# Reshaping a minibinder against a putative pre-16S rRNA nuclease

Our target is a putative pre-16S rRNA nuclease from Verrucomicrobiota, or possibly one domain of it.

Here is its sequence: MPNYLGVDYGTKRIGLAWADDLGIALPIGAFPGVDDSSYLEKFREVVEQKKINEIIVGYPIHMDGTVGIRAKEVDIFIKTIEETFKIPVHRVDERLTSVAAEQAIGKQSAKKKKQNLGKIDASAAGLILHDFIENRKIIAPPGI

The site takes in a loop and its flanking strands, roughly Trp18 to Gly29, together with neighboring helices, including the one running from Asn116 to Glu134. The binder has 65 residues and faces this site with two helices.

We start from this design: SEEERRRRAKERLKRILKERLRDDLENQYPNMYEEPPEYEEYKEEYEIYSEYIDRQVDRRFEALQ

In silico complex, binder last:
Amino acid sequence: MPNYLGVDYGTKRIGLAWADDLGIALPIGAFPGVDDSSYLEKFREVVEQKKINEIIVGYPIHMDGTVGIRAKEVDIFIKTIEETFKIPVHRVDERLTSVAAEQAIGKQSAKKKKQNLGKIDASAAGLILHDFIENRKIIAPPGI
Amino acid sequence: SEEERRRRAKERLKRILKERLRDDLENQYPNMYEEPPEYEEYKEEYEIYSEYIDRQVDRRFEALQ
């Protein structure tokens, strides 16, 4: 029975979602990003509380299929998580997930959109995880 | 009827998932009943993710038809 953690990476905020044997990805929330020294502790608390067995991370690919600096940051993040927790980490293409997350939250005034930024991040993590559960498509690690 | 049983199964799954959502949010906002700003945050997050749950469950049951 795999318990999956879906991750929308960020330097300021990380969006998290999870799924168990019900197969429905549930957003958890927005958490401290990698520029916050507490991020690994908060990440660990979620991994332990939800008994996570596999981690699914959105992988930022430019719309033309190339990868840039952001993808290299995600690769560093993934290596840190693998070494810290000894849990398999998989990459999932996220090119359309942010747009879908905004559509899922719906149209909003500028005021409400500002208030919902963390909720957008959590919804993106949920969509990343949902796509993985439905399609089981992953991206191979770089240089392999 | 089969249609009625399917509808009840869908509603039950939504209820189960929303209870999990509520439990998670209560852990995130342990003082929401004493702190009005915290309760407003809880309420807004619950609404957003509750709608997300509805769509995901609806999509699941559409795929089974």

Each mutant is built on the running best and compared with it. All the structures and effects we will see are computed, and none has been confirmed by experiment.

## 1. Y49K

We begin with Y49K, and predicted affinity falls. In the starting design, Tyr49 on the binder's second helix rests against target Pro27 and Lys119. The mutant yields no reliable pose, so we can only infer the cause: lysine gives up a broad ring and could bring a positive charge close to the target's own lysine.

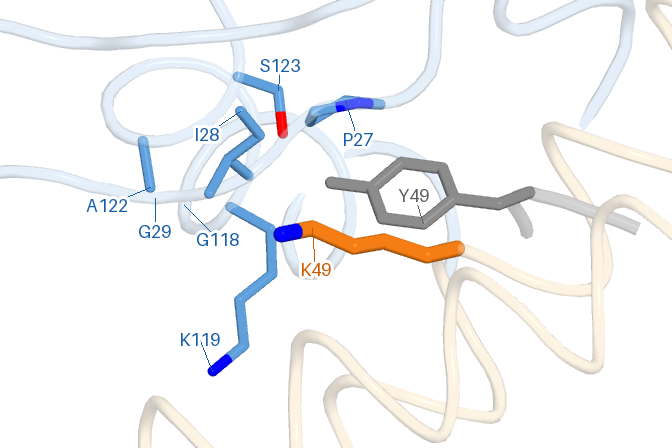
Y49K near target Pro27, Lys119 and Ala122, with the old side chain in gray, the new one in orange and target residues in blue. Each close-up shows one of several predicted models, with close polar atoms joined by dashes; the text goes by what most predictions agree on, which may be fewer bonds.

## 2. L17Y/D24Q/E45R

The mutant L17Y/D24Q/E45R is predicted to bind worse. Originally, binder Leu17 touches target Ile24, Asp24 forms a salt bridge with target Lys50, and Glu45 lies against target Lys119. The mutant cannot be placed with confidence. Removing acids beside target lysines may be costly, but so may the bulkier ring at 17.

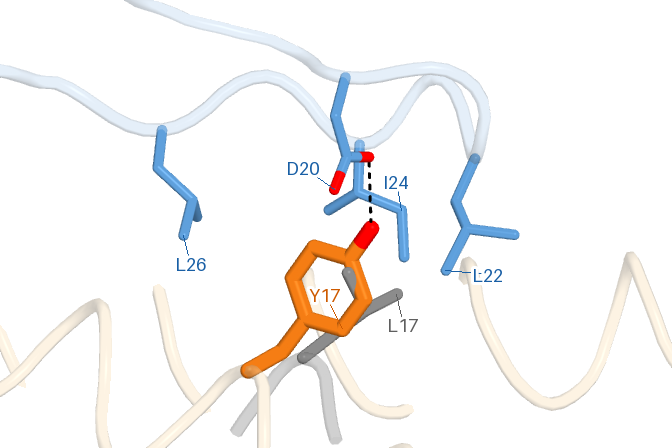
L17Y beside target Leu22, Ile24 and Leu26.

## 3. R60K

On its own, R60K leaves predicted affinity about the same. Binder Arg60 hydrogen-bonds to the backbone of target Leu22 and Gly23 and leans on Ile24. Lysine keeps only the Ile24 contact, which suggests that those hydrogen bonds add little. The starting design remains the running best.

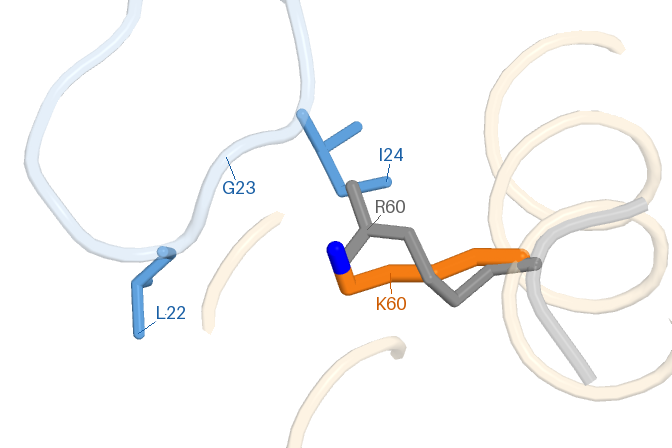
R60K with target Leu22, Gly23 and Ile24.

## 4. R20F

Next comes R20F, which is predicted to be damaging. Arg20, on the binder's first helix, pairs its charged tip with target Asp20 and also lies against target Leu22. Phenylalanine offers a nonpolar surface but no charge. With no trustworthy pose to inspect, the missing salt bridge is our likeliest explanation.

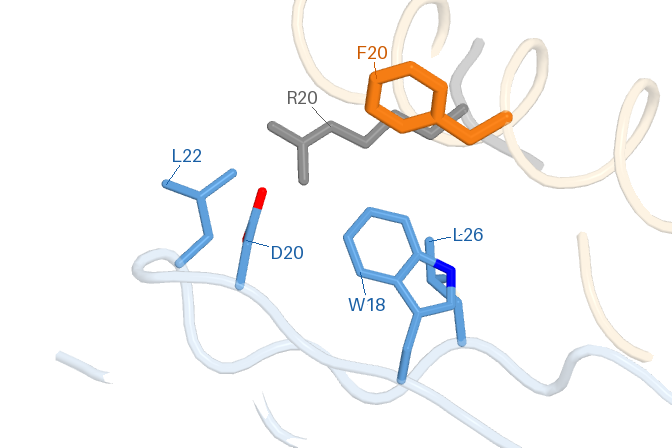
R20F among target Trp18, Asp20, Leu22 and Leu26.

## 5. Q28R/Y49Q/Y52V

With Q28R/Y49Q/Y52V, predicted affinity drops. Binder Gln28 only grazes target Phe31, but both tyrosines sit against target Pro27, and Tyr52 also hydrogen-bonds to the backbone of target Ala25. The new arrangement is uncertain. Shrinking both side chains may leave the proline poorly covered, though we cannot separate the three substitutions.

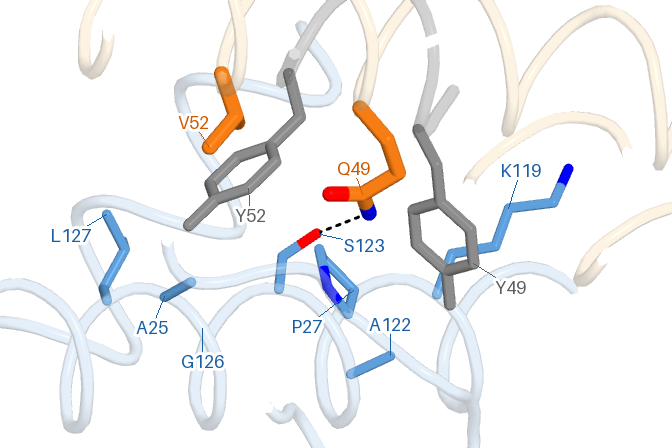
Y49Q and Y52V around target Ala25, Pro27, Lys119 and Leu127.

## 6. L17A/M32L/R60K

The combination L17A/M32L/R60K is predicted to bind better. Binder Ala17 still touches target Ile24, while loop position 32 has no lasting contact before or after. Lys60 leaves the target loop for a salt bridge with target Glu134. Elsewhere, binder Leu13 meets target Ile24, Ile16 meets target Leu22, and Gln28 hydrogen-bonds to the backbone of target Ile28, although Tyr52 loses its bond to target Ala25.

Perhaps the smaller alanine lets the first helix settle against the loop. R60K alone made no difference, and none of the three can claim the credit by itself. We carry all three forward as the running best.

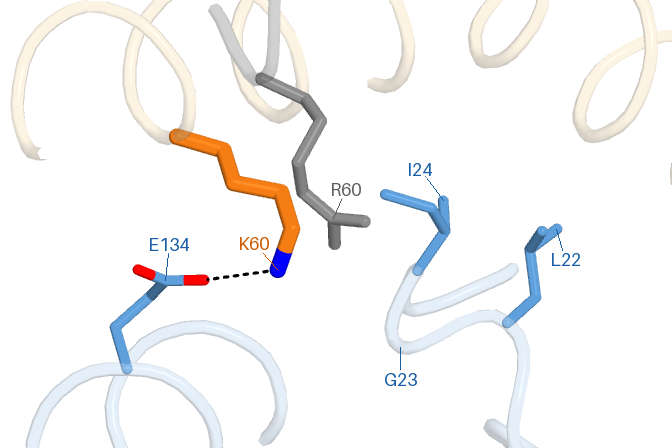
R60K with target Leu22, Gly23, Ile24 and Glu134.

## 7. R20Y/E44K/Y49F

For R20Y/E44K/Y49F, the prediction is weaker binding. Binder Tyr20 keeps arginine's contacts with target Leu22 and Leu26 and adds Trp18, but the salt bridge to target Asp20 becomes a hydrogen bond. Lys44 loses the glutamate's contact with target Lys119. Phe49 holds on to target Pro27 but lets go of Lys119 and Ala122. Binder Ile16 and Ile48 also lose packing, so the cost may be spread across both helices.

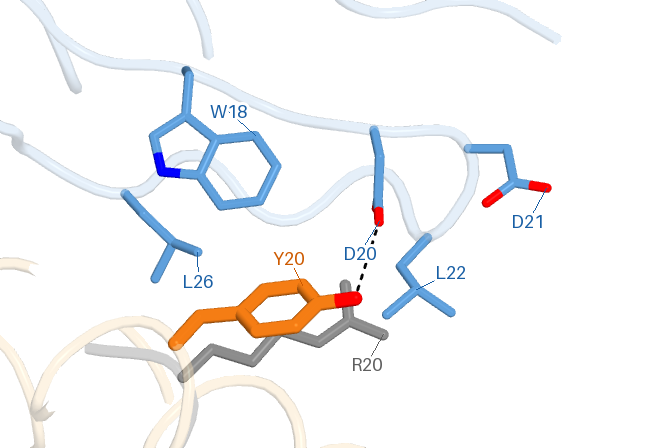
R20Y among target Trp18, Asp20, Leu22 and Leu26.

## 8. N27E

The single substitution N27E is predicted to be tolerated, with essentially no change. Binder Asn27 has no consistent partner, whereas the longer glutamate hydrogen-bonds to target Gln49. Such a bond may do little more than replace bonds to water. The running best keeps its asparagine.

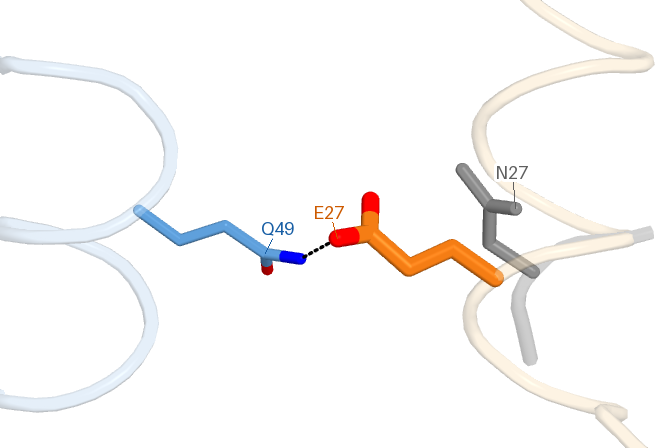
N27E beside target Gln49.

## 9. L13F/I48F

Now take L13F/I48F: predicted affinity falls. Binder Leu13 nestles against target Leu22 and Ile24, and Ile48 against target Ile105 and Lys119. No dependable pose emerges for the mutant. Both positions stay hydrophobic, so the trouble may be shape, with a rigid ring fitting poorly in one place or both.

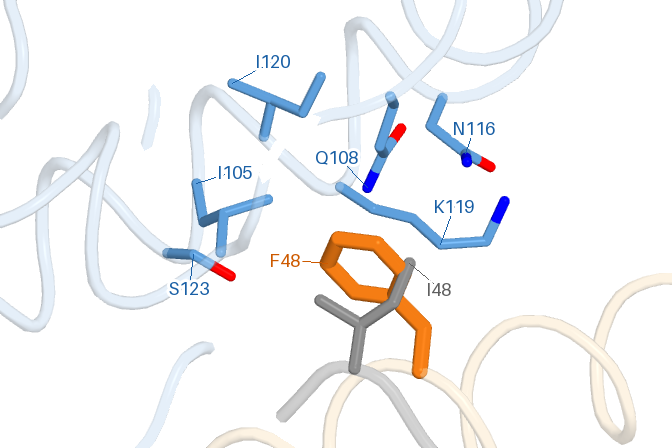
I48F near target Ile105, Asn116 and Lys119.

## 10. L13E

L13E is predicted to bind far worse. Here we have position 13 in isolation. The binder's leucine covers target Leu22 and Ile24, and the glutamate mutant has no convincing pose. Most likely, these nonpolar side chains offer a carboxylate nothing in return for the water it must shed.

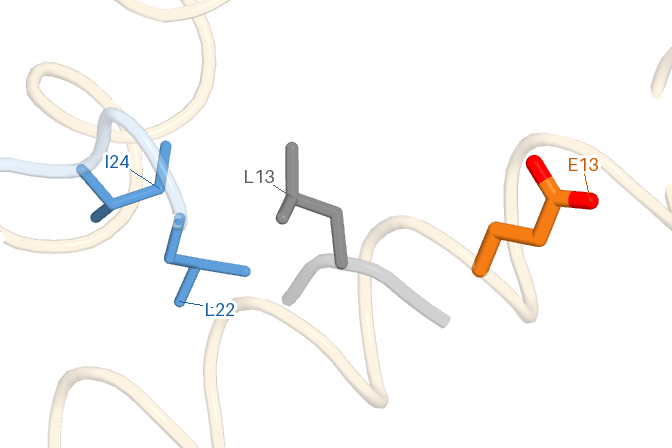
L13E beside target Leu22 and Ile24, with the mutant laid onto the earlier design's pose.

## 11. R20Q/Q56A/K60R

Under R20Q/Q56A/K60R, predicted affinity falls steeply. The substitutions remove binder Arg20, which pairs with target Asp20, and Lys60, which pairs with target Glu134. They also remove Gln56, which touches target Ile24 and hydrogen-bonds to His130 and the Ala25 backbone. The mutant's pose is unresolved. Arginine and lysine were interchangeable at 60 earlier, so suspicion falls on the lost charge at 20 and the lost bulk at 56.

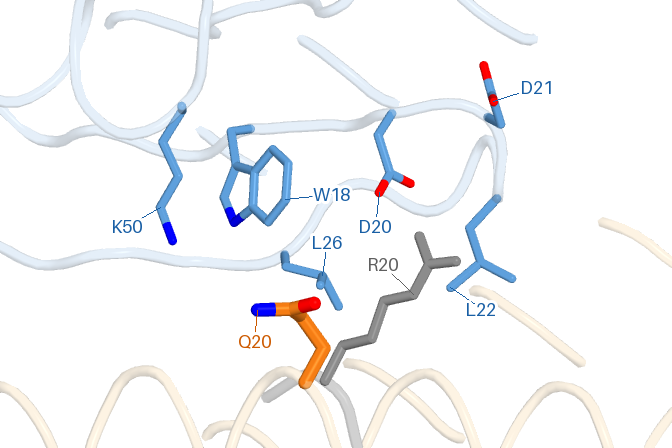
R20Q among target Trp18, Asp20, Leu22 and Leu26.

## 12. A17T/E44L

The pair A17T/E44L is predicted to be damaging. Binder Thr17 still touches target Ile24, and Leu44 still touches target Lys119. Around them, binder Ile16 loses target Leu22 and Arg20 loses target Leu26, while Leu21 gains target Leu26 and Tyr52 bonds to the backbone of target Leu127. This reshuffling gives no clear explanation, though the branched threonine or the missing acid might contribute.

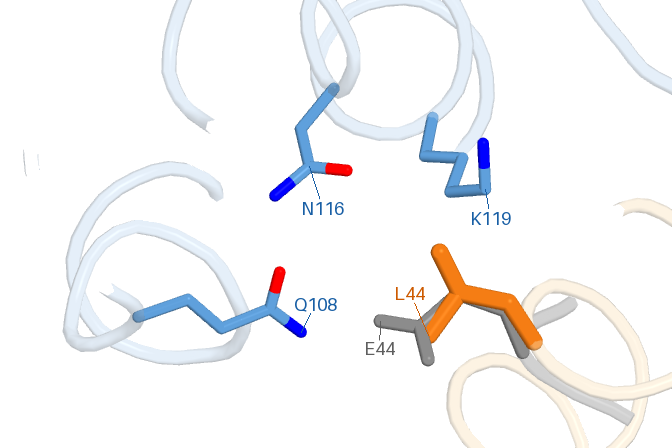
E44L near target Gln108, Asn116 and Lys119.

## 13. N27E/Q56L

With N27E/Q56L, predicted affinity rises. Binder Glu27 again hydrogen-bonds to target Gln49. Leu56 gives up glutamine's hydrogen bonds and its contacts with target Ile24 and Ala25, and simply rests on target His130. Binder Tyr52 regains its bond to the Ala25 backbone, while Ala17 slips off target Ile24.

Since N27E alone changed little, Q56L is the probable source of the gain. A nonpolar side chain may cover the histidine ring at less cost than a buried amide. Both substitutions enter the running best.

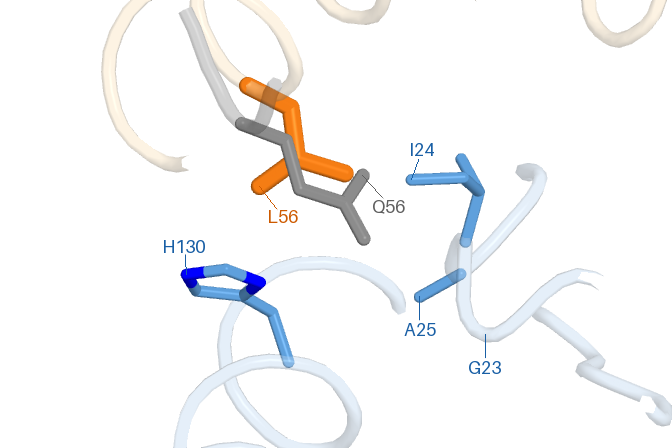
Q56L with target Ile24, Ala25 and His130.

## 14. Y52L

Y52L is predicted to bind far better. Binder Tyr52 lies against target Pro27, Gly126 and Leu127, with hydrogen bonds to the backbone of Ala25 and Gly126. Leucine makes neither bond and fits among target Pro27, Ser123 and Leu127. Farther along the helix, binder Val57 now reaches target Ile24, and Arg59 reaches target His130.

We can infer that a more compact side chain lets the second helix seat more closely. Smaller need not always be better, since valine here was part of a mutant predicted to bind worse. This becomes the running best.

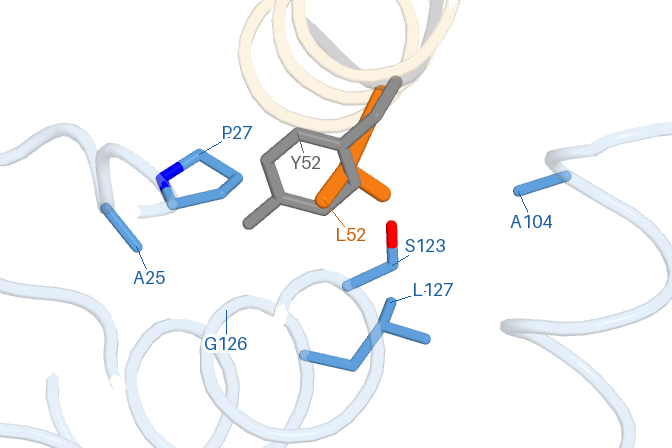
Y52L among target Ala25, Pro27, Ser123, Gly126 and Leu127.

## 15. L13Y/A17Q/L56N

For L13Y/A17Q/L56N, we see a large fall in predicted affinity. In the running best, binder Leu13 and Ala17 meet the target's Leu22–Ile24 loop, and Leu56 covers target His130. The mutant finds no secure placement. Each substitution puts a polar group where a nonpolar one was packing, which plausibly hurts, but their shares are unknown.

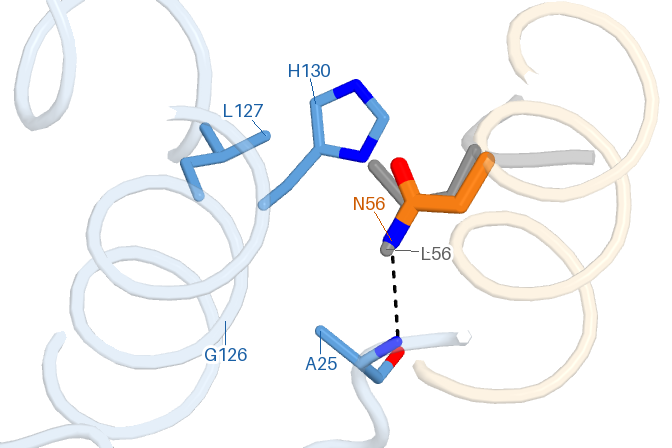
L56N near target Ala25, Leu127 and His130.

## 16. E44M/K60M/A63V

The mutant E44M/K60M/A63V is predicted to bind worse. Binder Met44 lies against target Lys119, which the glutamate only brushed. Met60 exchanges the salt bridge with target Glu134 for contact with target Ile24, and Val63 skims Glu134 where alanine had no regular partner. Binder Arg55 also loses its hydrogen bond to the backbone of target Ala104. The added nonpolar contact apparently fails to repay the polar losses.

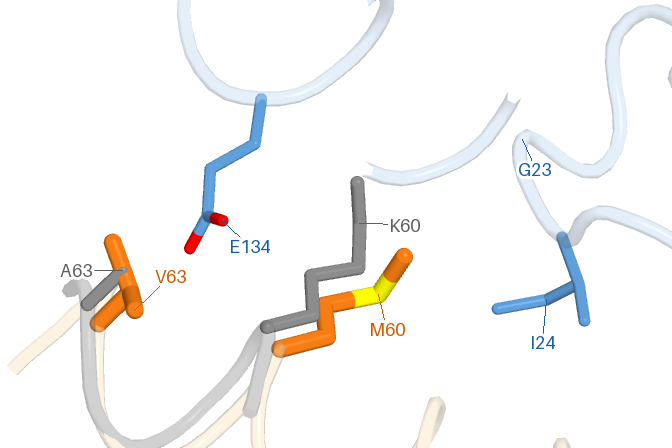
K60M and A63V with target Gly23, Ile24 and Glu134.

## 17. P37E/I48F

P37E/I48F leaves predicted affinity roughly level. Binder position 37 makes no sustained contact either way. Phe48 keeps isoleucine's contacts with target Ile105 and Lys119 and adds Asn116. Binder Arg20 gains a salt bridge to target Asp21 and Arg55 bonds to the backbone of target Gln103, but Glu41 loses its bridge to Lys119.

A ring can therefore fit at 48, which hints that L13F was the problem in mutant 9, although the background differs. The running best is unchanged.

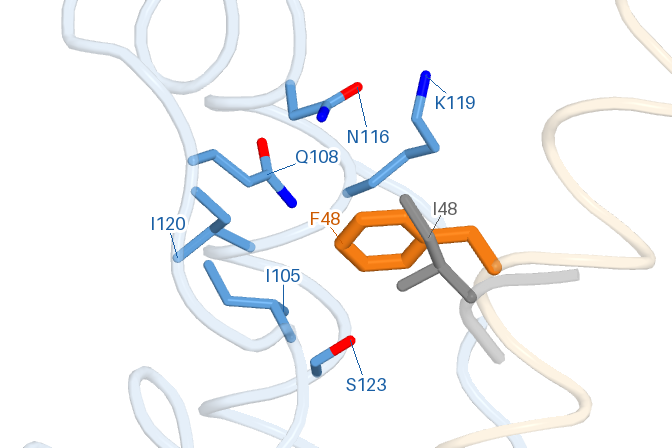
I48F near target Ile105, Asn116 and Lys119.

## 18. A17Y/R20W/K60H

With A17Y/R20W/K60H, predicted binding is much weaker. The binder is modelled in a different pose. Its Tyr17 moves from target Ile24 to Pro27, Ser123, Gly126 and Leu127, the area Leu52 had occupied. Trp20 leaves target Asp20 for Pro27, Ile28, Lys119 and Ala122, and His60 leaves target Glu134 for Leu96, Thr97, Leu127 and Asp131. These new contacts probably reflect a binder that no longer fits its original position.

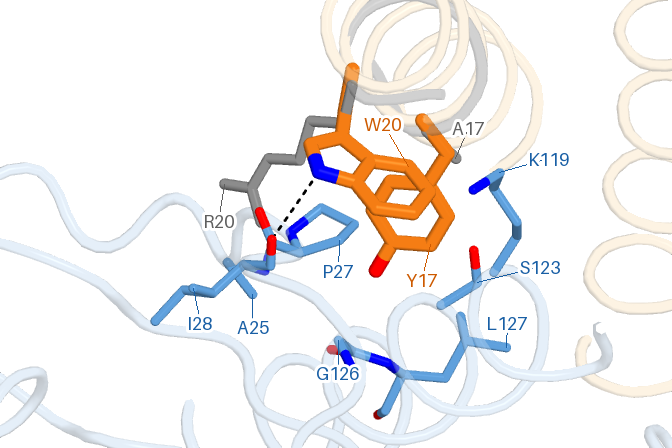
R20W and A17Y near target Pro27, Ile28, Lys119 and Leu127, with the old binder laid onto the new pose.

## 19. I16K

The substitution I16K is predicted to be tolerated, with no real gain or loss. Binder Lys16 touches target Leu22 as isoleucine did, presumably through its hydrocarbon stem. Binder Arg20 adds a salt bridge to target Asp21, while Arg59 loses target His130. The running best keeps isoleucine.

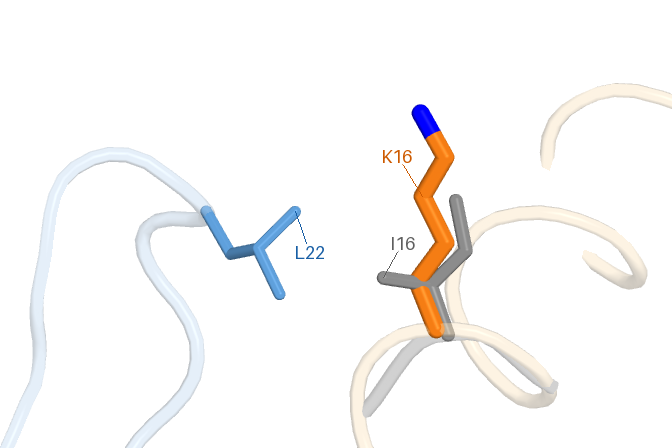
I16K beside target Leu22.

## What this target wants from a binder

The overall best is mutant 14, which carries L17A/N27E/M32L/Y52L/Q56L/R60K. It has a confidently modelled interface and is predicted to bind far better than the start.

Its sequence is: SEEERRRRAKERLKRIAKERLRDDLEEQYPNLYEEPPEYEEYKEEYEIYSELIDRLVDRKFEALQ

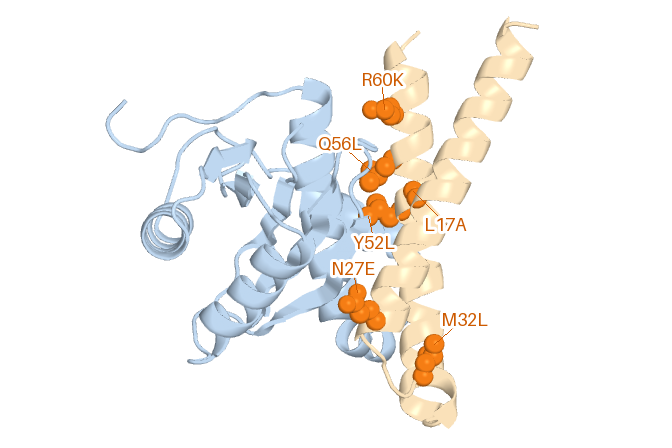
The final complex, with the target in pale blue, the binder in pale orange and side chains that differ from the start as orange spheres.

On the binder's second helix, the predictions favor leucine at 52, among target Pro27, Ser123 and Leu127, and probably leucine at 56, against target His130. Both replace side chains that made hydrogen bonds. They also favor keeping Tyr49 across target Pro27, Lys119 and Ala122, while position 48 accepts isoleucine or phenylalanine.

On the first helix, they favor Leu13 against target Leu22 and Ile24, and Arg20 paired with target Asp20. Alanine appears to suit position 17, though it is never tested alone. Positions 16 and 27 are more forgiving.

Around this packing, the favored design has complementary charges: binder Asp24 for target Lys50, Glu41 for target Lys119, and Lys60 for target Glu134. Their individual worth is uncertain.

The predictions argue against a charge at 13, lysine at 49 and a neutral replacement for Arg20. Less directly, they discourage rings at 13 and 17, and replacing Glu44. Above all, they seem to favor side chains of the right size and shape over extra hydrogen bonds.